Designing a minibinder for an exonuclease domain-containing protein

The starting design is a helical binder of 79 residues, modelled against an exonuclease domain-containing protein from Bilateria.

Target sequence: MASASTSSIQRQKYDYFLVLDFEATCDNKSKLDQNEIIEFPVLKISGRTFECESIFHTYVTPTLNPQLTKFCTELTGITQSQVTNQPVLADVLQSFEEWLREENLLNPNVNFIFVTCGDWDLFTMLPSQCTHFNLQRAAYFDRWINIKKSFKRVTGKFANSGMMGMLNDLHIQHQGRHHSGIDDCKNIAAILKALAERGHVFEENRKK

Starting design: MLSAEEQERLKLILPFLMKMFEDGDIDADEARTFGRRILERYGADGFAAAVDQIDADLDDDGDDPAAFQFLDLMRQLLR

Computed backbone of the complex, before any changes:
Amino acid sequence: MASASTSSIQRQKYDYFLVLDFEATCDNKSKLDQNEIIEFPVLKISGRTFECESIFHTYVTPTLNPQLTKFCTELTGITQSQVTNQPVLADVLQSFEEWLREENLLNPNVNFIFVTCGDWDLFTMLPSQCTHFNLQRAAYFDRWINIKKSFKRVTGKFANSGMMGMLNDLHIQHQGRHHSGIDDCKNIAAILKALAERGHVFEENRKK
Amino acid sequence: MLSAEEQERLKLILPFLMKMFEDGDIDADEARTFGRRILERYGADGFAAAVDQIDADLDDDGDDPAAFQFLDLMRQLLR
């Protein structure tokens, strides 16, 4: 691997980027009814260095369909024992807000934004879960960067095959297990840093 | 006519199927197979409306060509 060229990280609009990638229950049979979040990983990434400073990570006990399918475990690597006796989503959302406070991210002088791979996590999945469980969805979930759009703006290429395609195009070695939420967050953070090193200044570009 | 609960399930599951296709987790044959099962369960009118909603949410400027390919696959099931 060639050594890195001169880094040219520009001043960013955000003090922190929160890289998030949910994993959810799934089924490859005719009962594709209700997905539930089962892994809730978030990396706190410095907007100055693009290094990870803190991690919020928990598994979530699904309540509508408590038994994971074989397909779900094969895809995500998440086992039944990993989601047994874990917090339910309501408790996880509370713990996440406590983590934001502990990390000084709720300080009005600190500007942060989520980073996701696609819009599904924050446009579709979390709102649906909050509506279904009658949970209030905090306003900070309303703003995110879809890294696939940032990738296209920097490289001129679409993110074919999602995260894996972006890693290949940027010549970043994949780390960990694909479809592990925490491992996917680490790879998305590597993509984020690589785009910043190419001089990109990130902007909110979520689906409206 | 779908119930409100059925409409809510469809609004979740069809975009999830699209995400799997965009990410390369399923191929076109698998997307058609899963799409056909969703179509059978929810009926053509509900399915078509959900496809149209996804299409209305797409942004020509930055959205993945795989998303448009997925919508074409789903519309083929209705024909």

Every structure and outcome here reflects a computed prediction of the interface rather than a laboratory measurement. Target residues are marked as such; all others are the binder's.

In helix 1, Phe16 and Lys19 rest against target Trp120, Met20 meets target Phe71, and Asp23 pairs with target Lys148. Helix 2 lies along the target loop bearing Asn28 and Asp33, while helices 3 and 4 reach target Phe123 and Phe158. Each trial alters the working design, the best so far.

1. Q: What does p.Met20Gln do in helix 1? A: The modelled interface deteriorates. Methionine's contact with target Phe71 gives way to glutamine hydrogen bonds with target His179 and the Leu75 backbone. The binder shifts, and Asp23 and Asp25 lose their polar links, suggesting that a nonpolar side chain seats it better.

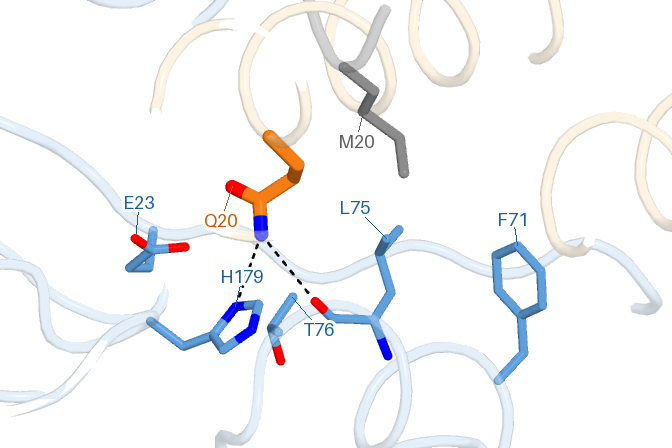
The p.Met20Gln site near target Phe71, Leu75 and His179, with the old side chain gray, the new one orange and target residues blue. Throughout, dashed lines are the polar contacts of just the one model drawn; some don't hold up in repeat predictions, and the text doesn't count them.

2. Q: How does p.Arg9Met/p.Phe34Arg/p.Asp64Gln fare? A: The calculation strongly disfavors it. Phe34 originally leans on target Asn28, while the other two only graze the target. The variant cannot be placed reliably, so the cause stays unresolved.

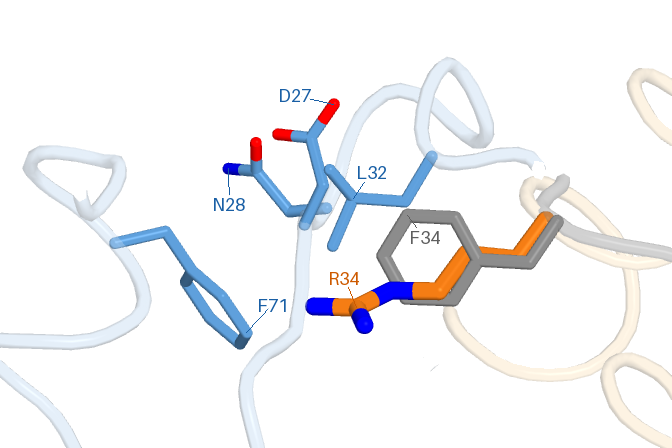
The p.Phe34Arg site with target Asp27, Asn28, Leu32 and Phe71.

3. Q: What follows from the loop changes p.Asp25His/p.Gly62Tyr? A: A weaker binder is expected. His25 still touches target His179 but lacks aspartate's hydrogen bond, and Tyr62 settles against target Lys149. The missing bond may outweigh new salt bridges elsewhere, though neither change is isolated.

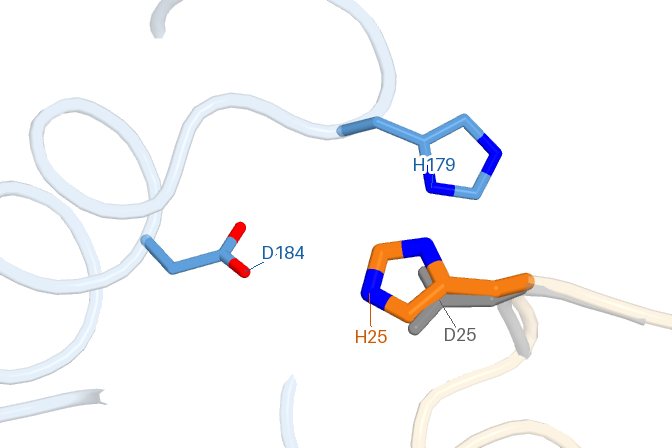
The p.Asp25His site with target His179 and Asp184, the old binder overlaid on the new pose.

4. Q: And p.Asp25Gly alone? A: It is computed to be very unfavorable, with no dependable pose. Glycine removes the side chain that hydrogen-bonds to target His179 and may also loosen the binder's loop.

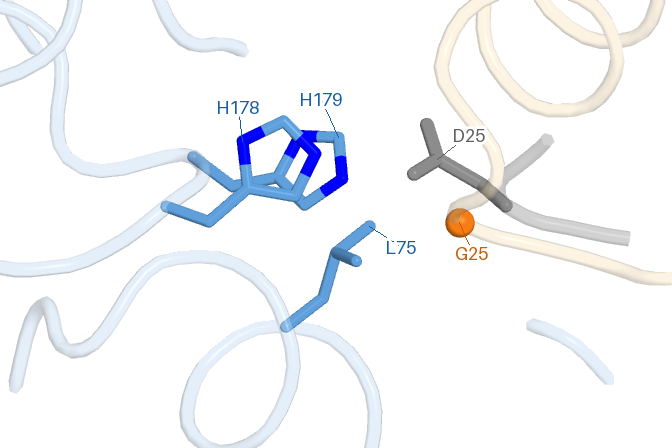
The p.Asp25Gly site with target Leu75, His178 and His179.

5. Q: What happens with p.Ile38Tyr in helix 2? A: The modelled interface deteriorates sharply. Ile38 has no consistent target contact, and the tyrosine variant finds no reliable placement. Crowding by the larger ring is possible, but the contacts offer no explanation.

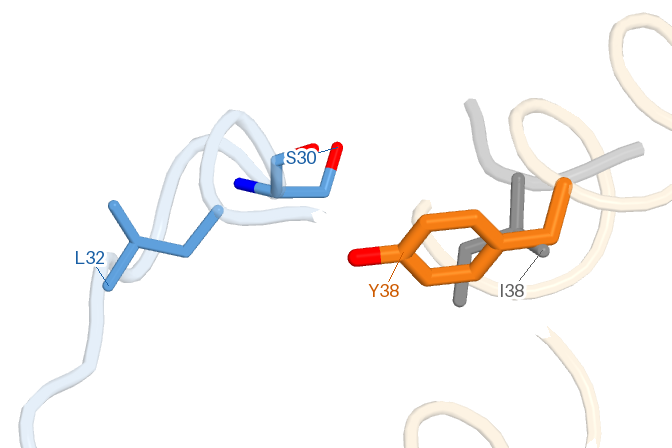
The p.Ile38Tyr site with target Ser30 and Leu32.

6. Q: What comes of p.Glu8Arg/p.Phe34Trp? A: A much stronger binder is expected, and this becomes the working design. Where phenylalanine meets only target Asn28, tryptophan spans target Asp27, Asn28 and Phe71 and hydrogen-bonds to the Asn28 backbone. Its broader ring plausibly helps, although Arg8, which makes no lasting contact, could contribute through charge. Asp23's salt bridge disappears.

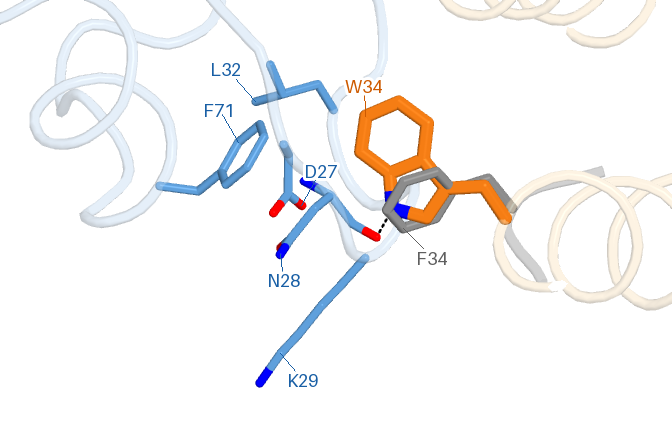
The p.Phe34Trp site with target Asp27, Asn28, Lys29, Leu32 and Phe71.

7. Q: How is p.Lys19Gln/p.Asp23Arg/p.Leu58Arg judged? A: It is heavily disfavored by the calculation. Gln19 stays against target Trp120, Arg23 gains salt bridges to target Glu23 and Asp184, and Arg58 loses leucine's faint contact with target Lys207. New charge pairs evidently do not guarantee a better prediction.

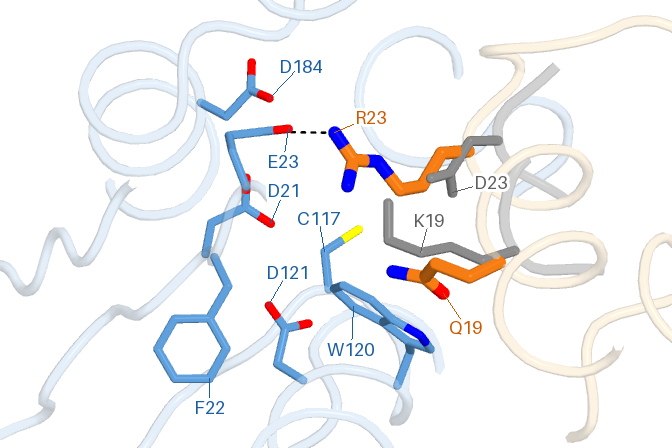
The p.Lys19Gln/p.Asp23Arg sites with target Asp21, Glu23, Trp120 and Asp184.

8. Q: What about p.Arg41Ser/p.Asp63Gln? A: The modelled interface holds about level, and the working design stays. Ser41 gives up a hydrogen bond to the target Ser30 backbone. Gln63 sheds salt bridges to target Lys149 and Lys207, but also repulsion from target Asp119, so losses and gains may cancel.

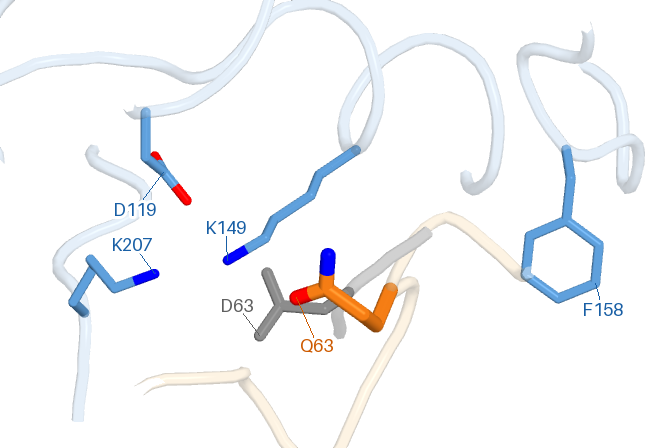
The p.Asp63Gln site with target Asp119, Lys149, Phe158 and Lys207.

9. Q: What does helix 1 make of p.Lys19Leu/p.Glu22Ala? A: The pair is computed to be highly unfavorable, and its placement is uncertain. Beforehand, Lys19 lies against target Trp120 and Glu22 pairs with target Lys148. Alanine cannot form that salt bridge, but either change could be responsible.

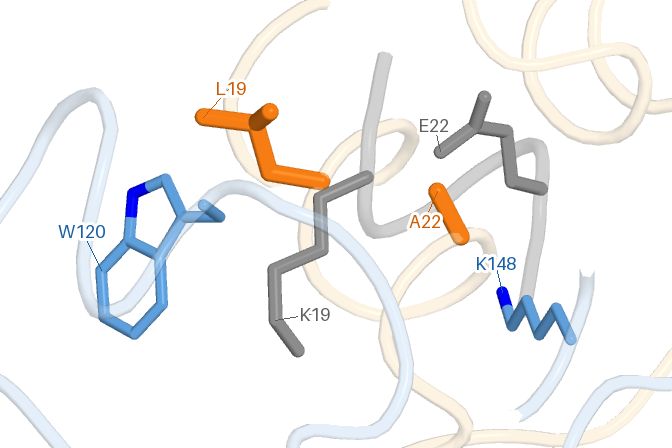
The p.Lys19Leu/p.Glu22Ala sites with target Trp120 and Lys148.

10. Q: Where does p.Met20Trp/p.Arg41Thr/p.Pro65Tyr lead? A: To a design expected to bind much more weakly. Trp20 and Tyr65 retain contact with target Phe71 and Phe158, respectively, while Thr41 loses the bond to target Ser30. Trp34 parts from target Phe71, perhaps displaced by the bulkier residue 20.

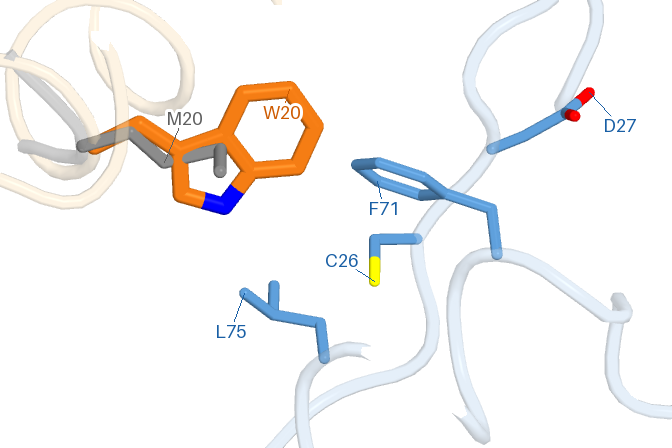
The p.Met20Trp site with target Cys26, Asp27, Phe71 and Leu75.

11. Q: What is the effect of p.Asp23Asn? A: The modelled interface deteriorates greatly. Both residues merely brush the target around Ser161 and Gly162, so contacts explain little. Asp23 pairs with target Lys148 in several other models, suggesting that its negative charge matters.

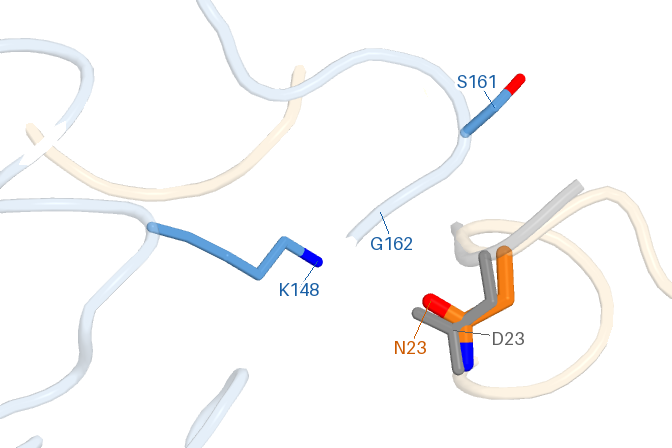
The p.Asp23Asn site with target Lys148, Ser161 and Gly162.

12. Q: How does p.Trp34Arg/p.Asp57Glu compare? A: The calculation shows no clear preference, so neither change is kept. Arg34 retains only the contact with target Asn28. Glu57 stays on target Phe123 without the backbone hydrogen bond to target Lys207. The contacts do not explain this tolerance, which cautions against calling Trp34 essential.

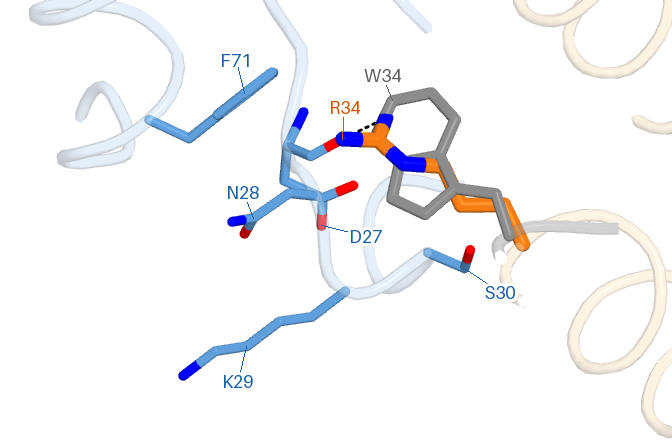
The p.Trp34Arg site with target Asp27, Asn28, Lys29 and Phe71.

13. Q: What results from p.Ile13Leu/p.Glu22Ala/p.Arg37Tyr? A: The combination is computed to be unfavorable. Leu13, like isoleucine, only skims the target. Ala22 loses links to target Lys148 and Gly162, and Tyr37 trades a hydrogen bond to the target Asn28 backbone for contact with target Lys29. Either polar loss could matter.

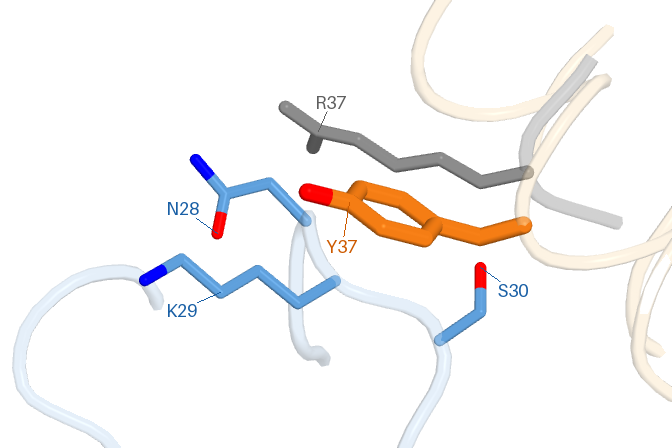
The p.Arg37Tyr site with target Asn28, Lys29 and Ser30.

14. Q: What does p.Arg9Ala do in helix 1? A: Weaker binding is predicted. Arg9 forms a salt bridge with target Asp33, whereas alanine scarcely reaches target Asp33 or Gln34. Losing that pair probably accounts for the decline.

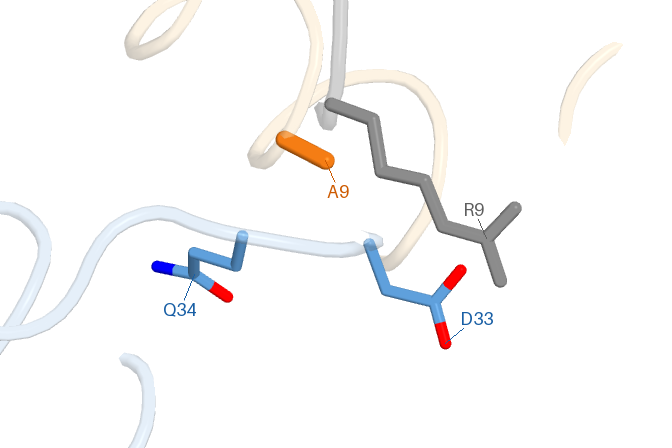
The p.Arg9Ala site with target Asp33 and Gln34.

15. Q: How does p.Trp34Phe/p.Pro65Trp turn out? A: The calculation disfavors it. Phe34 keeps touching target Asn28 but loses the hydrogen bond and the reach to target Asp27 and Phe71. Trp65, like proline, meets target Phe158. Since Arg34 is tolerated in trial 12, Trp65 may share responsibility.

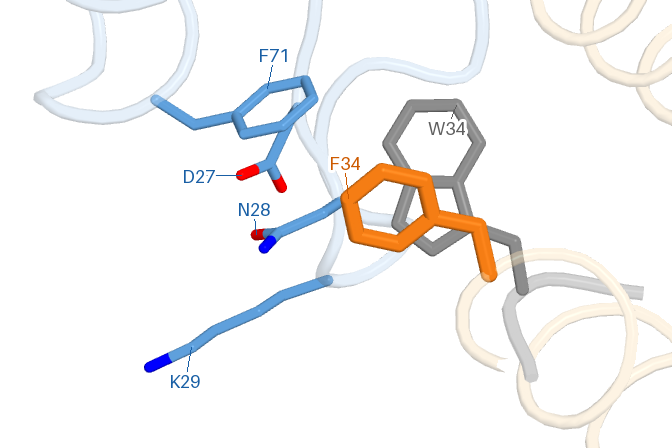
The p.Trp34Phe site with target Asp27, Asn28, Lys29 and Phe71.

16. Q: What does p.Pro15Ser/p.Asp61Ile/p.Gly62Ser bring? A: The modelled interface improves, and all three changes enter the working design. At the end of helix 3, Ile61 nestles against target Asp119 and Phe123, its backbone hydrogen bond moving from target Lys152 to Lys149. Ser62 adds a backbone hydrogen bond with target Lys208, and Asp63 escapes target Asp119 and pairs with target Lys152. Ser15 touches target Thr124 less than proline does but may regularize helix 1. Nonpolar packing and reduced repulsion plausibly help, though no change is isolated.

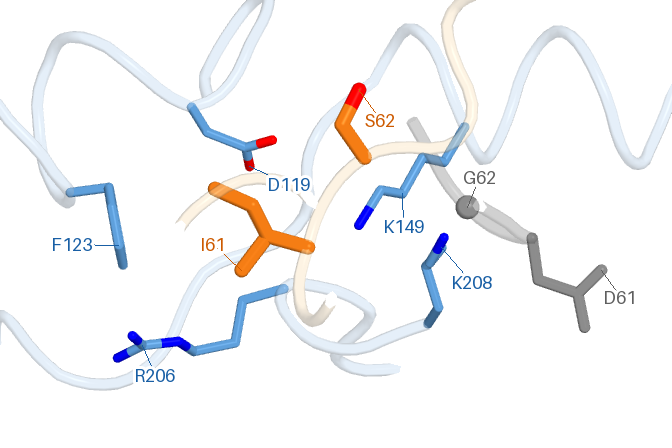
The p.Asp61Ile/p.Gly62Ser sites with target Asp119, Phe123, Lys149 and Lys208, the old binder overlaid on the new pose.

17. Q: What does p.Arg9Ala do in this background? A: It is favored by the calculation and carried forward. Here Arg9 only grazes target Gln34, with no salt bridge to lose, unlike in trial 14. Ala9 and Ile13 fit against target Gln34, and Leu12 gains target Asn35 and Met125, suggesting that the small side chain lets helix 1 settle closer.

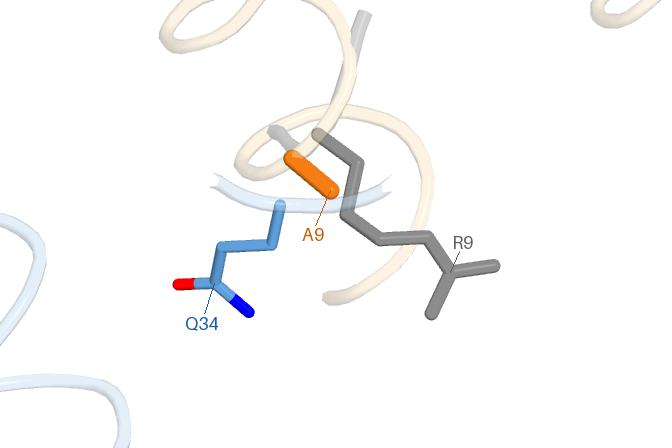
The p.Arg9Ala site with target Gln34.

The best design overall carries p.Glu8Arg/p.Arg9Ala/p.Pro15Ser/p.Phe34Trp/p.Asp61Ile/p.Gly62Ser. Its interface is confidently modelled, and it is expected to be a much stronger binder than the starting design.

Final design: MLSAEEQRALKLILSFLMKMFEDGDIDADEARTWGRRILERYGADGFAAAVDQIDADLDDISDDPAAFQFLDLMRQLLR

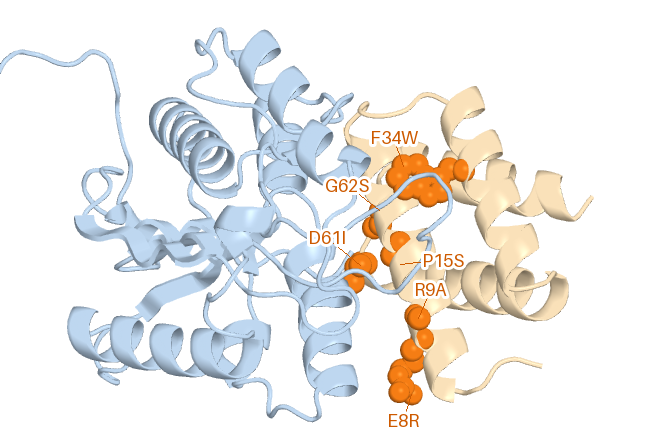
The final complex, with the target pale blue, the binder pale orange and side chains differing from the start as orange spheres.

What does this target want? The predictions favor a nonpolar face on helix 1: Leu12, Ile13 and Phe16 across target Gln34, Asn35 and Trp120, and flexible Met20 against target Phe71 and Leu75. A small residue suits position 9 when arginine there has no salt bridge. Trp34 on the target Asn28 loop and Ile61 on target Phe123 belong to favored combinations, although neither is tested alone.

Around this core, the predictions favor aspartate at 23, facing target Lys148, and at 25, hydrogen-bonded to target His179. They argue against glutamine at 20, asparagine at 23, glycine at 25 and tyrosine at 38. With less certainty, they also discourage bulky rings at 20 or 65 and removing the acid at 22.